# Antibody Fv variants against a DUF2007 domain-containing protein

The target was a DUF2007 domain-containing protein from Bacteroidota: MKEDWVKVFESREILKTKLVEDALKQQGVESHILERPDSAIPSLGAATLYAPQDKAQKALEIIRTIDFSAVEED

The starting Fv, with VH and VL each numbered sequentially, was: VH: QVQLVQSGAEVKKPGASVKVSCKASGYIMNTDVFHWVRQAPGQGLEWMGRILLLGADTKYAPRLQDRVTMTRDTSTSTVYMELSSLRSEDTAVYYCARSTPITNDFYWGQGTTVTVSS VL: DVVMTQSPLSLPVTLGQPASISCKSSQSVVYTNGINRLHWFQQRPGQSPRRLIYKASNRDSGVPDRFSGSGSGTDFTLKISRVEAEDVGVYYCMQNVNARATFGQGTRLEIK

The predicted pose of the binder on its target:
Amino acid sequence: MKEDWVKVFESREILKTKLVEDALKQQGVESHILERPDSAIPSLGAATLYAPQDKAQKALEIIRTIDFSAVEED
Amino acid sequence: QVQLVQSGAEVKKPGASVKVSCKASGYIMNTDVFHWVRQAPGQGLEWMGRILLLGADTKYAPRLQDRVTMTRDTSTSTVYMELSSLRSEDTAVYYCARSTPITNDFYWGQGTTVTVSS
Amino acid sequence: DVVMTQSPLSLPVTLGQPASISCKSSQSVVYTNGINRLHWFQQRPGQSPRRLIYKASNRDSGVPDRFSGSGSGTDFTLKISRVEAEDVGVYYCMQNVNARATFGQGTRLEIK
Repeated sequence: MKEDWVKVFESREILKTKLVEDALKQQGVESHILERPDSAIPSLGAATLYAPQDKAQKALEIIRTIDFSAVEED
Repeated sequence: QVQLVQSGAEVKKPGASVKVSCKASGYIMNTDVFHWVRQAPGQGLEWMGRILLLGADTKYAPRLQDRVTMTRDTSTSTVYMELSSLRSEDTAVYYCARSTPITNDFYWGQGTTVTVSS
Repeated sequence: DVVMTQSPLSLPVTLGQPASISCKSSQSVVYTNGINRLHWFQQRPGQSPRRLIYKASNRDSGVPDRFSGSGSGTDFTLKISRVEAEDVGVYYCMQNVNARATFGQGTRLEIK
């Protein structure tokens, strides 16, 4: 358990989670991806992004700006 | 200030290929998306495809997907569009455009004229 | 493909008068976060396009406030409250609700 780190984003699509990590890095916010299969609910297996607790609000604000439509399938 | 500078005009024969470059003047980010859009003489804008810099992920317009290839070279901040099996109908100005979701900007290159004639 | 249909295709306007351009999509361009992924571009004669309006109603930096965008879902409108000589050009709507963008056919604005 990362007591100093909190979840700020998750997606079943690793590409989206990597986009968020790079966006945070560009804005000076450190983050870390954890890939987890969800054995209880397989459809919810995810790549989850953690950020330091003292940067979590800034991270969430940045995430709100990201344009994920570029990676969506039709 | 970010600029996109494209390679110069090209004259090609039917059946050949053309590769157009688009160089960004600043650092590019993995979140950036480069679109290629063409405009035949007197016609509207036709979206050809895009490349997401993260992983060089590409999506192409279905009508062109068999003939178009988009690539990137992050070390030179340059993206490329290659169109093969050229026809006279491919005569157009070819634009690159850069979407920067983090800064919410959308920039266009100056365009590259490609003329396909026998 | 999401088909974008503009009307009118040709728009002669008297200087100082308002202009309105319609863009309709064949399917919803609302992304899963509720945002309309509909944008407006201007192409002046002999120039590259530039973005005027993004996400249906937000003006880009440096775009005069006489330009405004509205609409949602499948029906969108670009308005110019008072047309000026520098507004001559072709206006395009574009959607990017997913990775494959598409453009409308364009509306040629001319001063009569």

Every structure and outcome below was computed, and none was measured.

Design 1. VH proline 101, in CDR-H3, was changed to leucine. The proline had rested against target Asp67. The change was predicted to be strongly beneficial, and this design became the incumbent. Leu101 kept that contact, added a backbone-to-backbone hydrogen bond with Asp67 and reached target Leu19, while VH Thr31 gained contact with target Asp22 and a hydrogen bond to target Gln26. The longer, more flexible residue may have improved both the hydrophobic fit and the seating of CDR-H1.

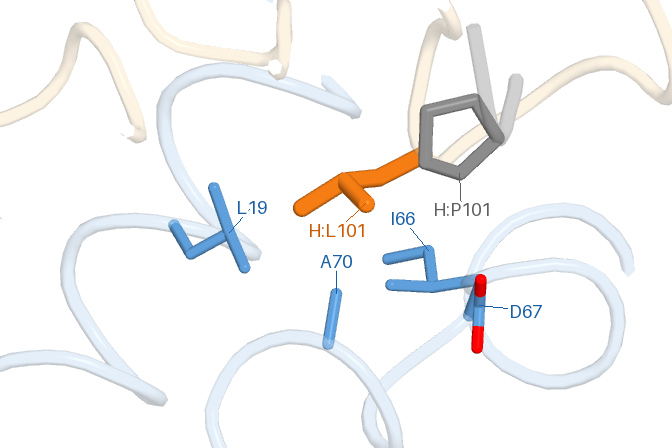
VH proline 101 to leucine is shown with target Leu19, Ile66, Asp67 and Ala70, with the old side chain gray, the new one orange and target residues blue. Dashes in these pictures mark polar contacts in a single prediction; the discussion ignores those that don't recur across predictions.

Design 2. VH leucine 52, in CDR-H2, was changed to valine. The leucine had only grazed target Leu15, Leu19 and Val71. This was computed to be unfavorable, and the incumbent stayed. Val52 no longer reached Leu15, and VH Leu101 lost its Leu19 contact and its backbone bond to target Asp67, although it met target Ile66. Even light contact with this hydrophobic patch seemed to benefit from leucine's length.

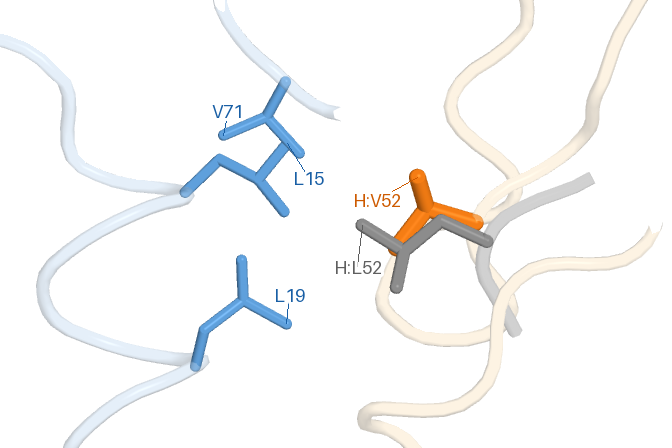
VH leucine 52 to valine is shown with target Leu15, Leu19 and Val71.

Design 3. VH leucine 52 to valine was combined with VL arginine 37 to lysine and VL alanine 99 to lysine. Leu52 had skimmed the hydrophobic patch, and Arg37, in CDR-L1, had formed a salt bridge with target Asp67 and a hydrogen bond to target Ser69. Ala99, in CDR-L3, had paired its backbone with target Ser69 and Glu72 and touched Val71. The set was predicted to weaken binding greatly and was dropped. The Fv could not be placed reliably, so no contacts explained the loss. Crowding by lysine at the alanine site was possible but untested alone.

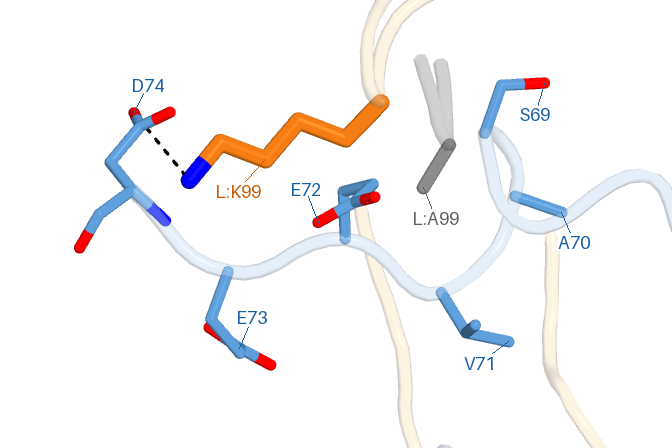
VL alanine 99 to lysine is shown beside target residues Ser69 through Asp74.

Design 4. In CDR-H1, VH methionine 29 was changed to leucine, asparagine 30 to tyrosine and threonine 31 to leucine. Met29 had touched target Gln26, and Asn30 had hydrogen-bonded to target Asp22. Thr31 had lain against target Leu19, Asp22 and Ala23 while bonding to Gln26. The combination was predicted to be strongly deleterious, leaving the incumbent in place. No dependable model of the complex emerged. Bulkier residues probably sacrificed the hydrogen bonds to this helix, though no single change could be blamed.

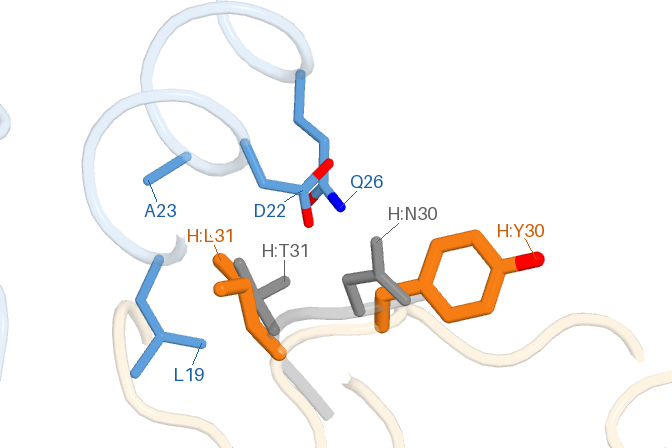
VH threonine 31 to leucine and asparagine 30 to tyrosine are shown with target Leu19, Asp22, Ala23 and Gln26.

Design 5. VH valine 33 was changed to tryptophan, VL arginine 37 to asparagine and VL asparagine 96 to histidine. Val33, in CDR-H1, had brushed target Ala70, Arg37 had held target Asp67 and Ser69, and the backbone of Asn96, in CDR-L3, had bonded to Ser69. The predicted effect was neutral, and the incumbent remained. Trp33 settled against Ala70 and His96 kept the backbone bond, but Asn37 scarcely reached arginine's partners. VL Lys55 took up a salt bridge with Asp67, while VL Tyr31 lost contact with target Phe68 and Ser69. Gains and losses may have cancelled.

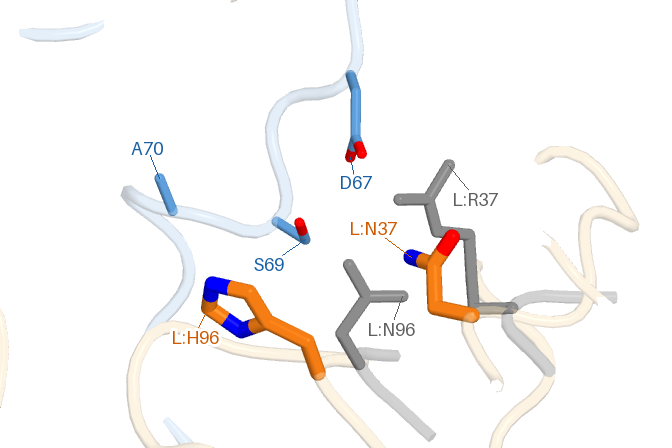
VL arginine 37 to asparagine and asparagine 96 to histidine are shown with target Asp67, Ser69 and Ala70.

Design 6. VH methionine 29 was changed to glutamine, VH asparagine 104 to serine and VL arginine 37 to tyrosine. Met29 had touched target Gln26, Arg37 had engaged target Asp67 and Ser69, and Asn104, in CDR-H3, had lacked a consistent partner. Together they were computed to be favorable, and all three entered the incumbent. Gln29 still met Gln26, and Ser104 made no lasting contact in this model. Tyr37 lay against Asp67 and Ser69 and hydrogen-bonded to the aspartate, which also gained a salt bridge from VL Lys55. Tyrosine plausibly added packing while lysine supplied the charge, but its contribution was not isolated.

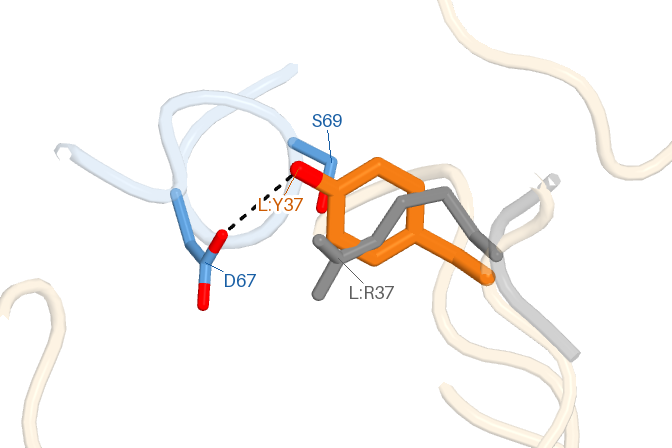
VL arginine 37 to tyrosine is shown with target Asp67 and Ser69.

Design 7. VL asparagine 98, in CDR-L3, was changed to lysine. The asparagine had contacted target Glu72 and Asp74. The change was predicted to be neutral and was not kept. Lys98 touched only Asp74 and formed no salt bridge, suggesting that merely placing a positive charge near the acidic tail was not enough.

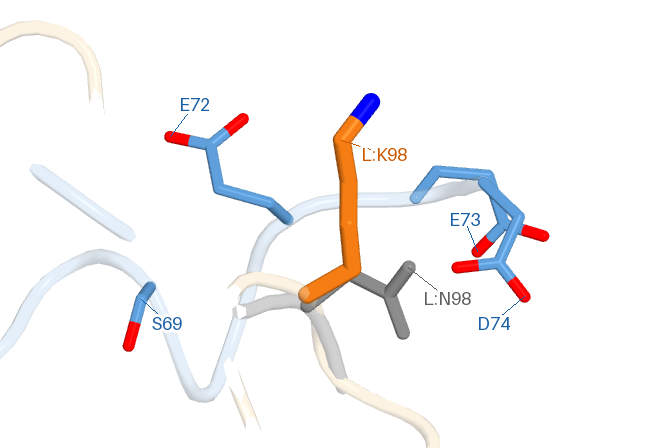
VL asparagine 98 to lysine is shown with target Ser69, Glu72, Glu73 and Asp74.

Design 8. VH arginine 50, in CDR-H2, was changed to phenylalanine. The arginine had hydrogen-bonded to the backbone of target Ala70. Binding was predicted to weaken sharply, and the incumbent stood. The modelling gave no trustworthy arrangement of the complex. Phenylalanine's side chain cannot donate a hydrogen bond, so the change probably removed an anchor, along with a positive charge suited to this acidic region.

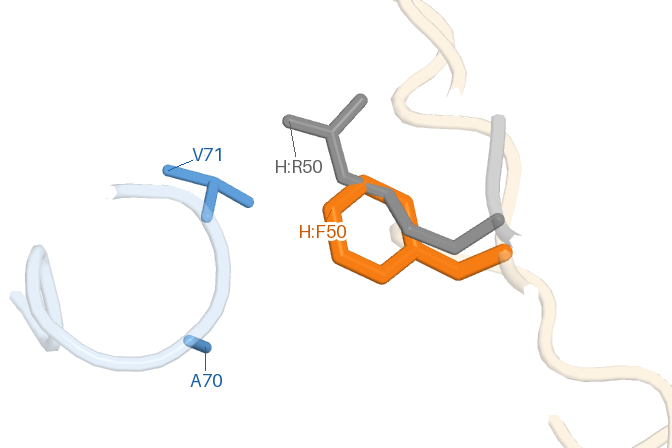
VH arginine 50 to phenylalanine is shown with target Ala70 and Val71.

Design 9. VH serine 99, in CDR-H3, was changed to histidine. The serine had made no persistent contact with the target. This design was predicted to strengthen binding and became the incumbent. His99 lay against target Asp67 and hydrogen-bonded to it. Contacts also firmed up between VH Leu52 and target Val71, VH Leu101 and target Asp67, and VH Ile102 and target Ala23. The larger polar side chain apparently spanned a gap that serine could not.

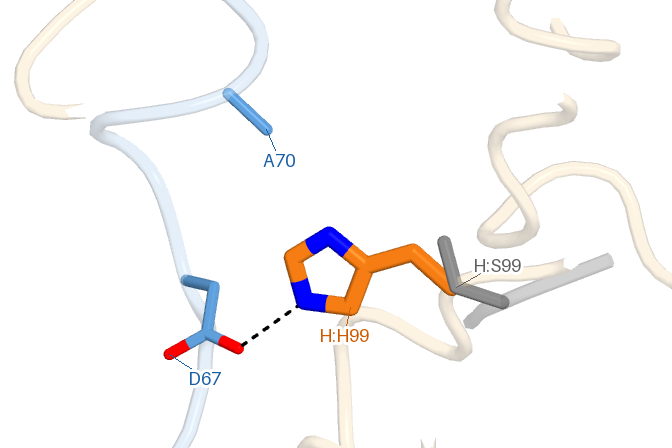
VH serine 99 to histidine is shown with target Asp67 and Ala70.

Design 10. VL tyrosine 31 was changed to histidine, VL asparagine 96 to serine and VL arginine 100 to glutamine. Tyr31, in CDR-L1, had covered target Phe68, Ser69 and Glu72, hydrogen-bonding to the last. In CDR-L3, Asn96 had bonded to Ser69 and Arg100 had formed a salt bridge with target Asp74. The set was computed to be highly unfavorable and was discarded. His31 only brushed target Glu73, Ser96 hardly met Ser69, and Gln100 had no stable partner. VH Lys59, Ile102 and Ser104 also lost bonds that the incumbent made to target Glu73, Thr65 and Asp67, respectively. The hold on the target's whole C-terminal stretch appeared to loosen.

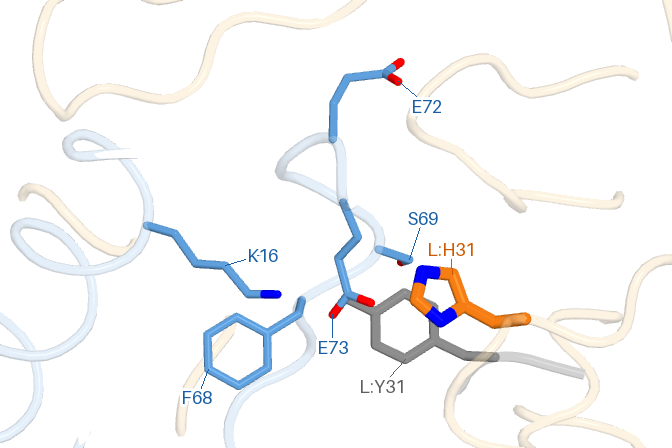
VL tyrosine 31 to histidine is shown with target Lys16, Phe68, Ser69, Glu72 and Glu73.

Design 11. VL tyrosine 31 was changed to phenylalanine. The tyrosine had lain across target Phe68, Ser69 and Glu72, with a hydrogen bond to Glu72. The prediction was neutral, so the incumbent kept tyrosine. Phe31 preserved the packing without the hydrogen bond, implying that the ring mattered more than the hydroxyl.

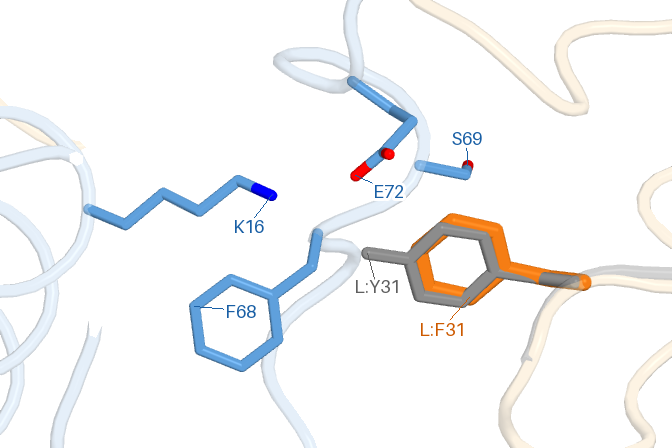
VL tyrosine 31 to phenylalanine is shown with target Lys16, Phe68, Ser69 and Glu72.

Design 12. VL arginine 100 was changed to proline. The arginine had lain alongside target Asp74 in a salt bridge. Predicted to be strongly deleterious, the change was not adopted. Pro100 had no regular contact, and VH Lys59 switched its salt bridge from target Glu73 to Asp74. Loss of the charge was a likely cause, consistent with the glutamine in design 10, although proline may also have distorted CDR-L3.

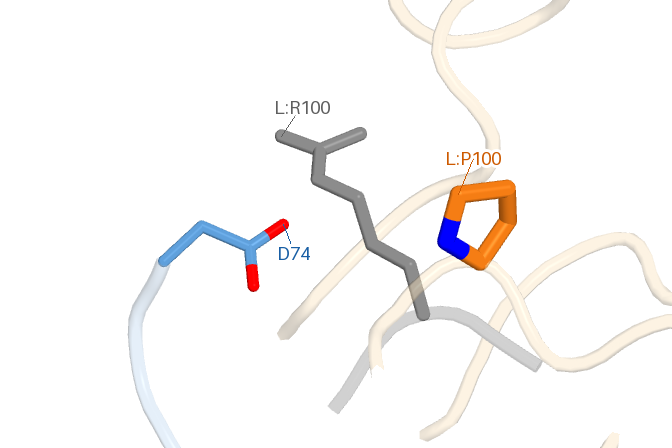
VL arginine 100 to proline is shown with target Asp74.

Design 13. VH glutamine 29 was changed to phenylalanine. The glutamine had leaned on target Gln26. This was computed to make little difference, and the incumbent was retained. Phe29 met the same residue, and VH Leu101 added contact with target Ala70. Since methionine, glutamine and phenylalanine all reached Gln26, the position seemed tolerant of varied chemistry.

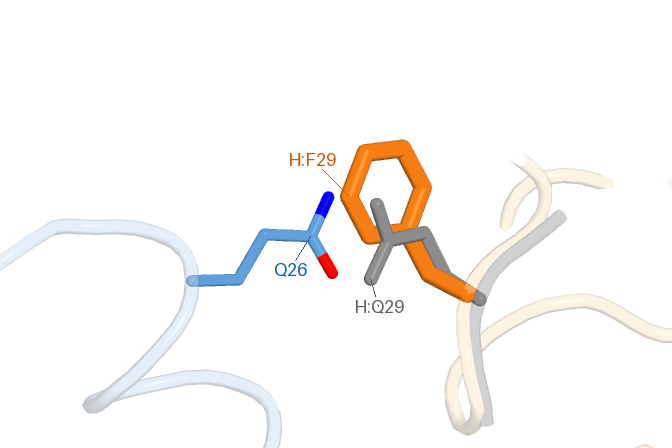
VH glutamine 29 to phenylalanine is shown with target Gln26.

Design 14. VL tyrosine 31 was changed to aspartate. The tyrosine ring had rested on target Phe68, Ser69 and Glu72. A large weakening of binding was predicted, and the incumbent stayed. Asp31 made no sustained contact, and hydrogen bonds from VL Tyr37 to target Asp67 and from VH Ile102 to target Thr65 disappeared. A short acid probably could neither replace the ring's surface nor sit comfortably near Glu72.

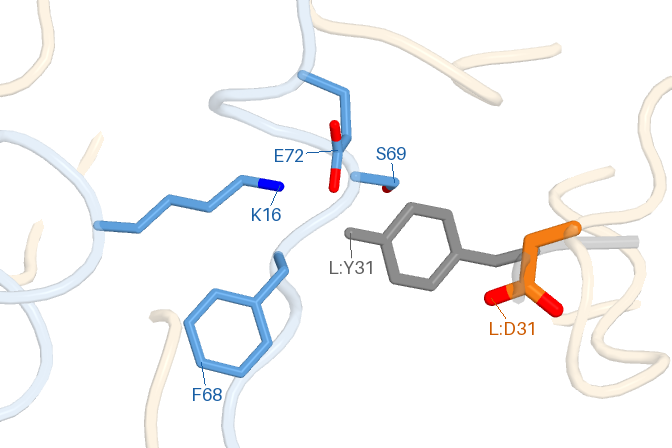
VL tyrosine 31 to aspartate is shown with target Lys16, Phe68, Ser69 and Glu72.

Design 15. VH glutamine 29 was changed to phenylalanine, VH aspartate 57 to leucine and VH leucine 101 to proline. Gln29 had touched target Gln26, Asp57 in CDR-H2 had touched target Leu15, and Leu101 had spanned target Leu19 and Asp67. The combination was computed to be very unfavorable and was set aside. All three positions kept their contacts, including the backbone bond to Asp67, so local contacts did not explain the result. Elsewhere, VH Asn30 lost contact with target Asp22, and VH Thr31 lost target Ala23 and its hydrogen bond to Gln26. That bond had appeared when leucine replaced proline in design 1, making proline a suspect, though Leu57 was never tested alone.

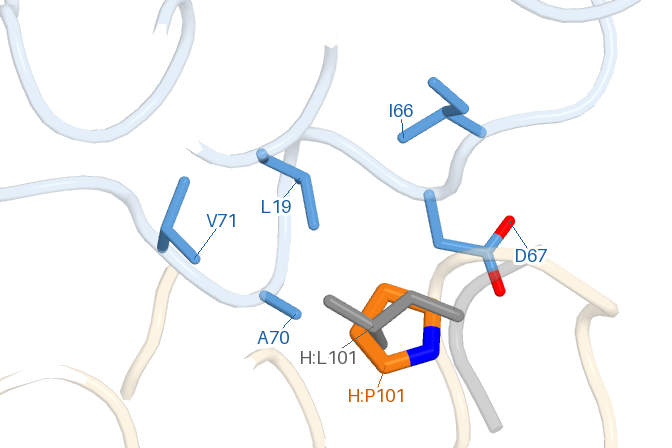
VH leucine 101 to proline is shown with target Leu19, Ile66, Asp67, Ala70 and Val71.

Design 16. VL tyrosine 31 was changed to glutamate. The tyrosine had contacted target Phe68 and Ser69 and bonded to target Glu72. The change was predicted to be severely deleterious, and the incumbent held. Glu31 put a negative charge close to Glu72, and VL Tyr37 lost its hold on target Asp67. As with aspartate, the missing ring and charge repulsion were the likely causes.

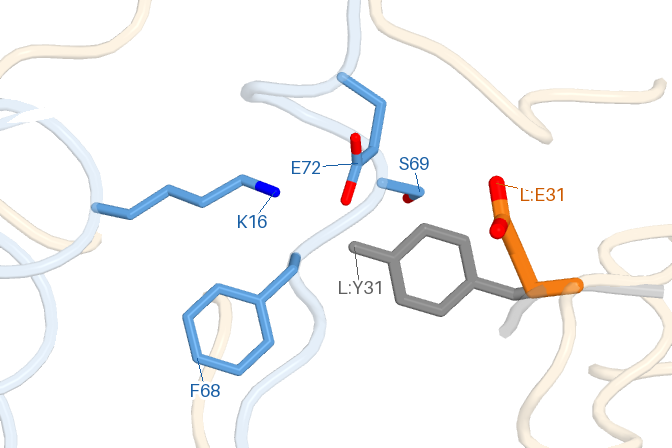
VL tyrosine 31 to glutamate is shown with target Lys16, Phe68, Ser69 and Glu72.

Design 17. VH isoleucine 102, in CDR-H3, was changed to valine. The isoleucine had touched target Ala23 and made a backbone hydrogen bond to target Thr65. This was predicted to weaken binding and was not carried forward. Val102 kept the Ala23 contact but lost the bond, while VH His99 parted from target Asp67 and VH Leu52 from target Val71. Isoleucine's extra carbon may have helped position the loop for its neighbors.

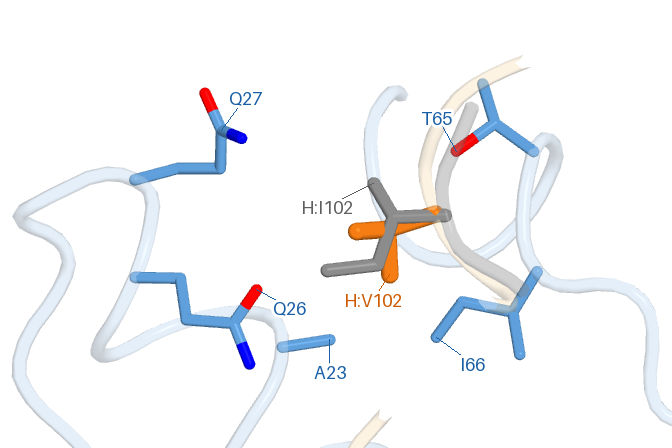
VH isoleucine 102 to valine is shown with target Ala23, Gln26, Gln27, Thr65 and Ile66.

Design 9 was the best overall and was computed to be far more favorable than the start. It carried VH Gln29, His99, Leu101 and Ser104 together with VL Tyr37: VH: QVQLVQSGAEVKKPGASVKVSCKASGYIQNTDVFHWVRQAPGQGLEWMGRILLLGADTKYAPRLQDRVTMTRDTSTSTVYMELSSLRSEDTAVYYCARHTLITSDFYWGQGTTVTVSS VL: DVVMTQSPLSLPVTLGQPASISCKSSQSVVYTNGINYLHWFQQRPGQSPRRLIYKASNRDSGVPDRFSGSGSGTDFTLKISRVEAEDVGVYYCMQNVNARATFGQGTRLEIK

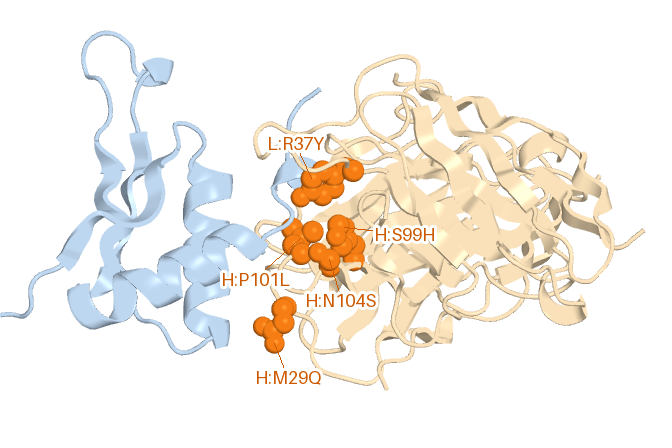
The whole final complex is shown with the target pale blue, the binder pale orange and side chains that differ from the start as orange spheres.

The predictions favored a binder that engaged both the target helix from Leu15 to Gln26 and the stretch from Thr65 to Asp74. Against the helix, they preferred full-length aliphatic side chains, namely VH Leu52, Leu101 and Ile102, beside small polar residues at VH 30 and 31. Around target Asp67, they favored hydrogen-bonding partners, most clearly VH His99, with VL Tyr37 and VH Ser104 supported only as part of a group. Further along, they favored VH Arg50 at the backbone of target Ala70, tyrosine or phenylalanine at VL 31, and VL Arg100 opposite target Asp74.

VH 29 and VL 98 tolerated the single changes tried. The predictions argued against acids at VL 31, valine at VH 52 or 102, proline at VH 101 or VL 100, and phenylalanine at VH 50. Bulky residues at VH 30 and 31 and lysine at VL 99 also looked risky, although that evidence came only from combined changes.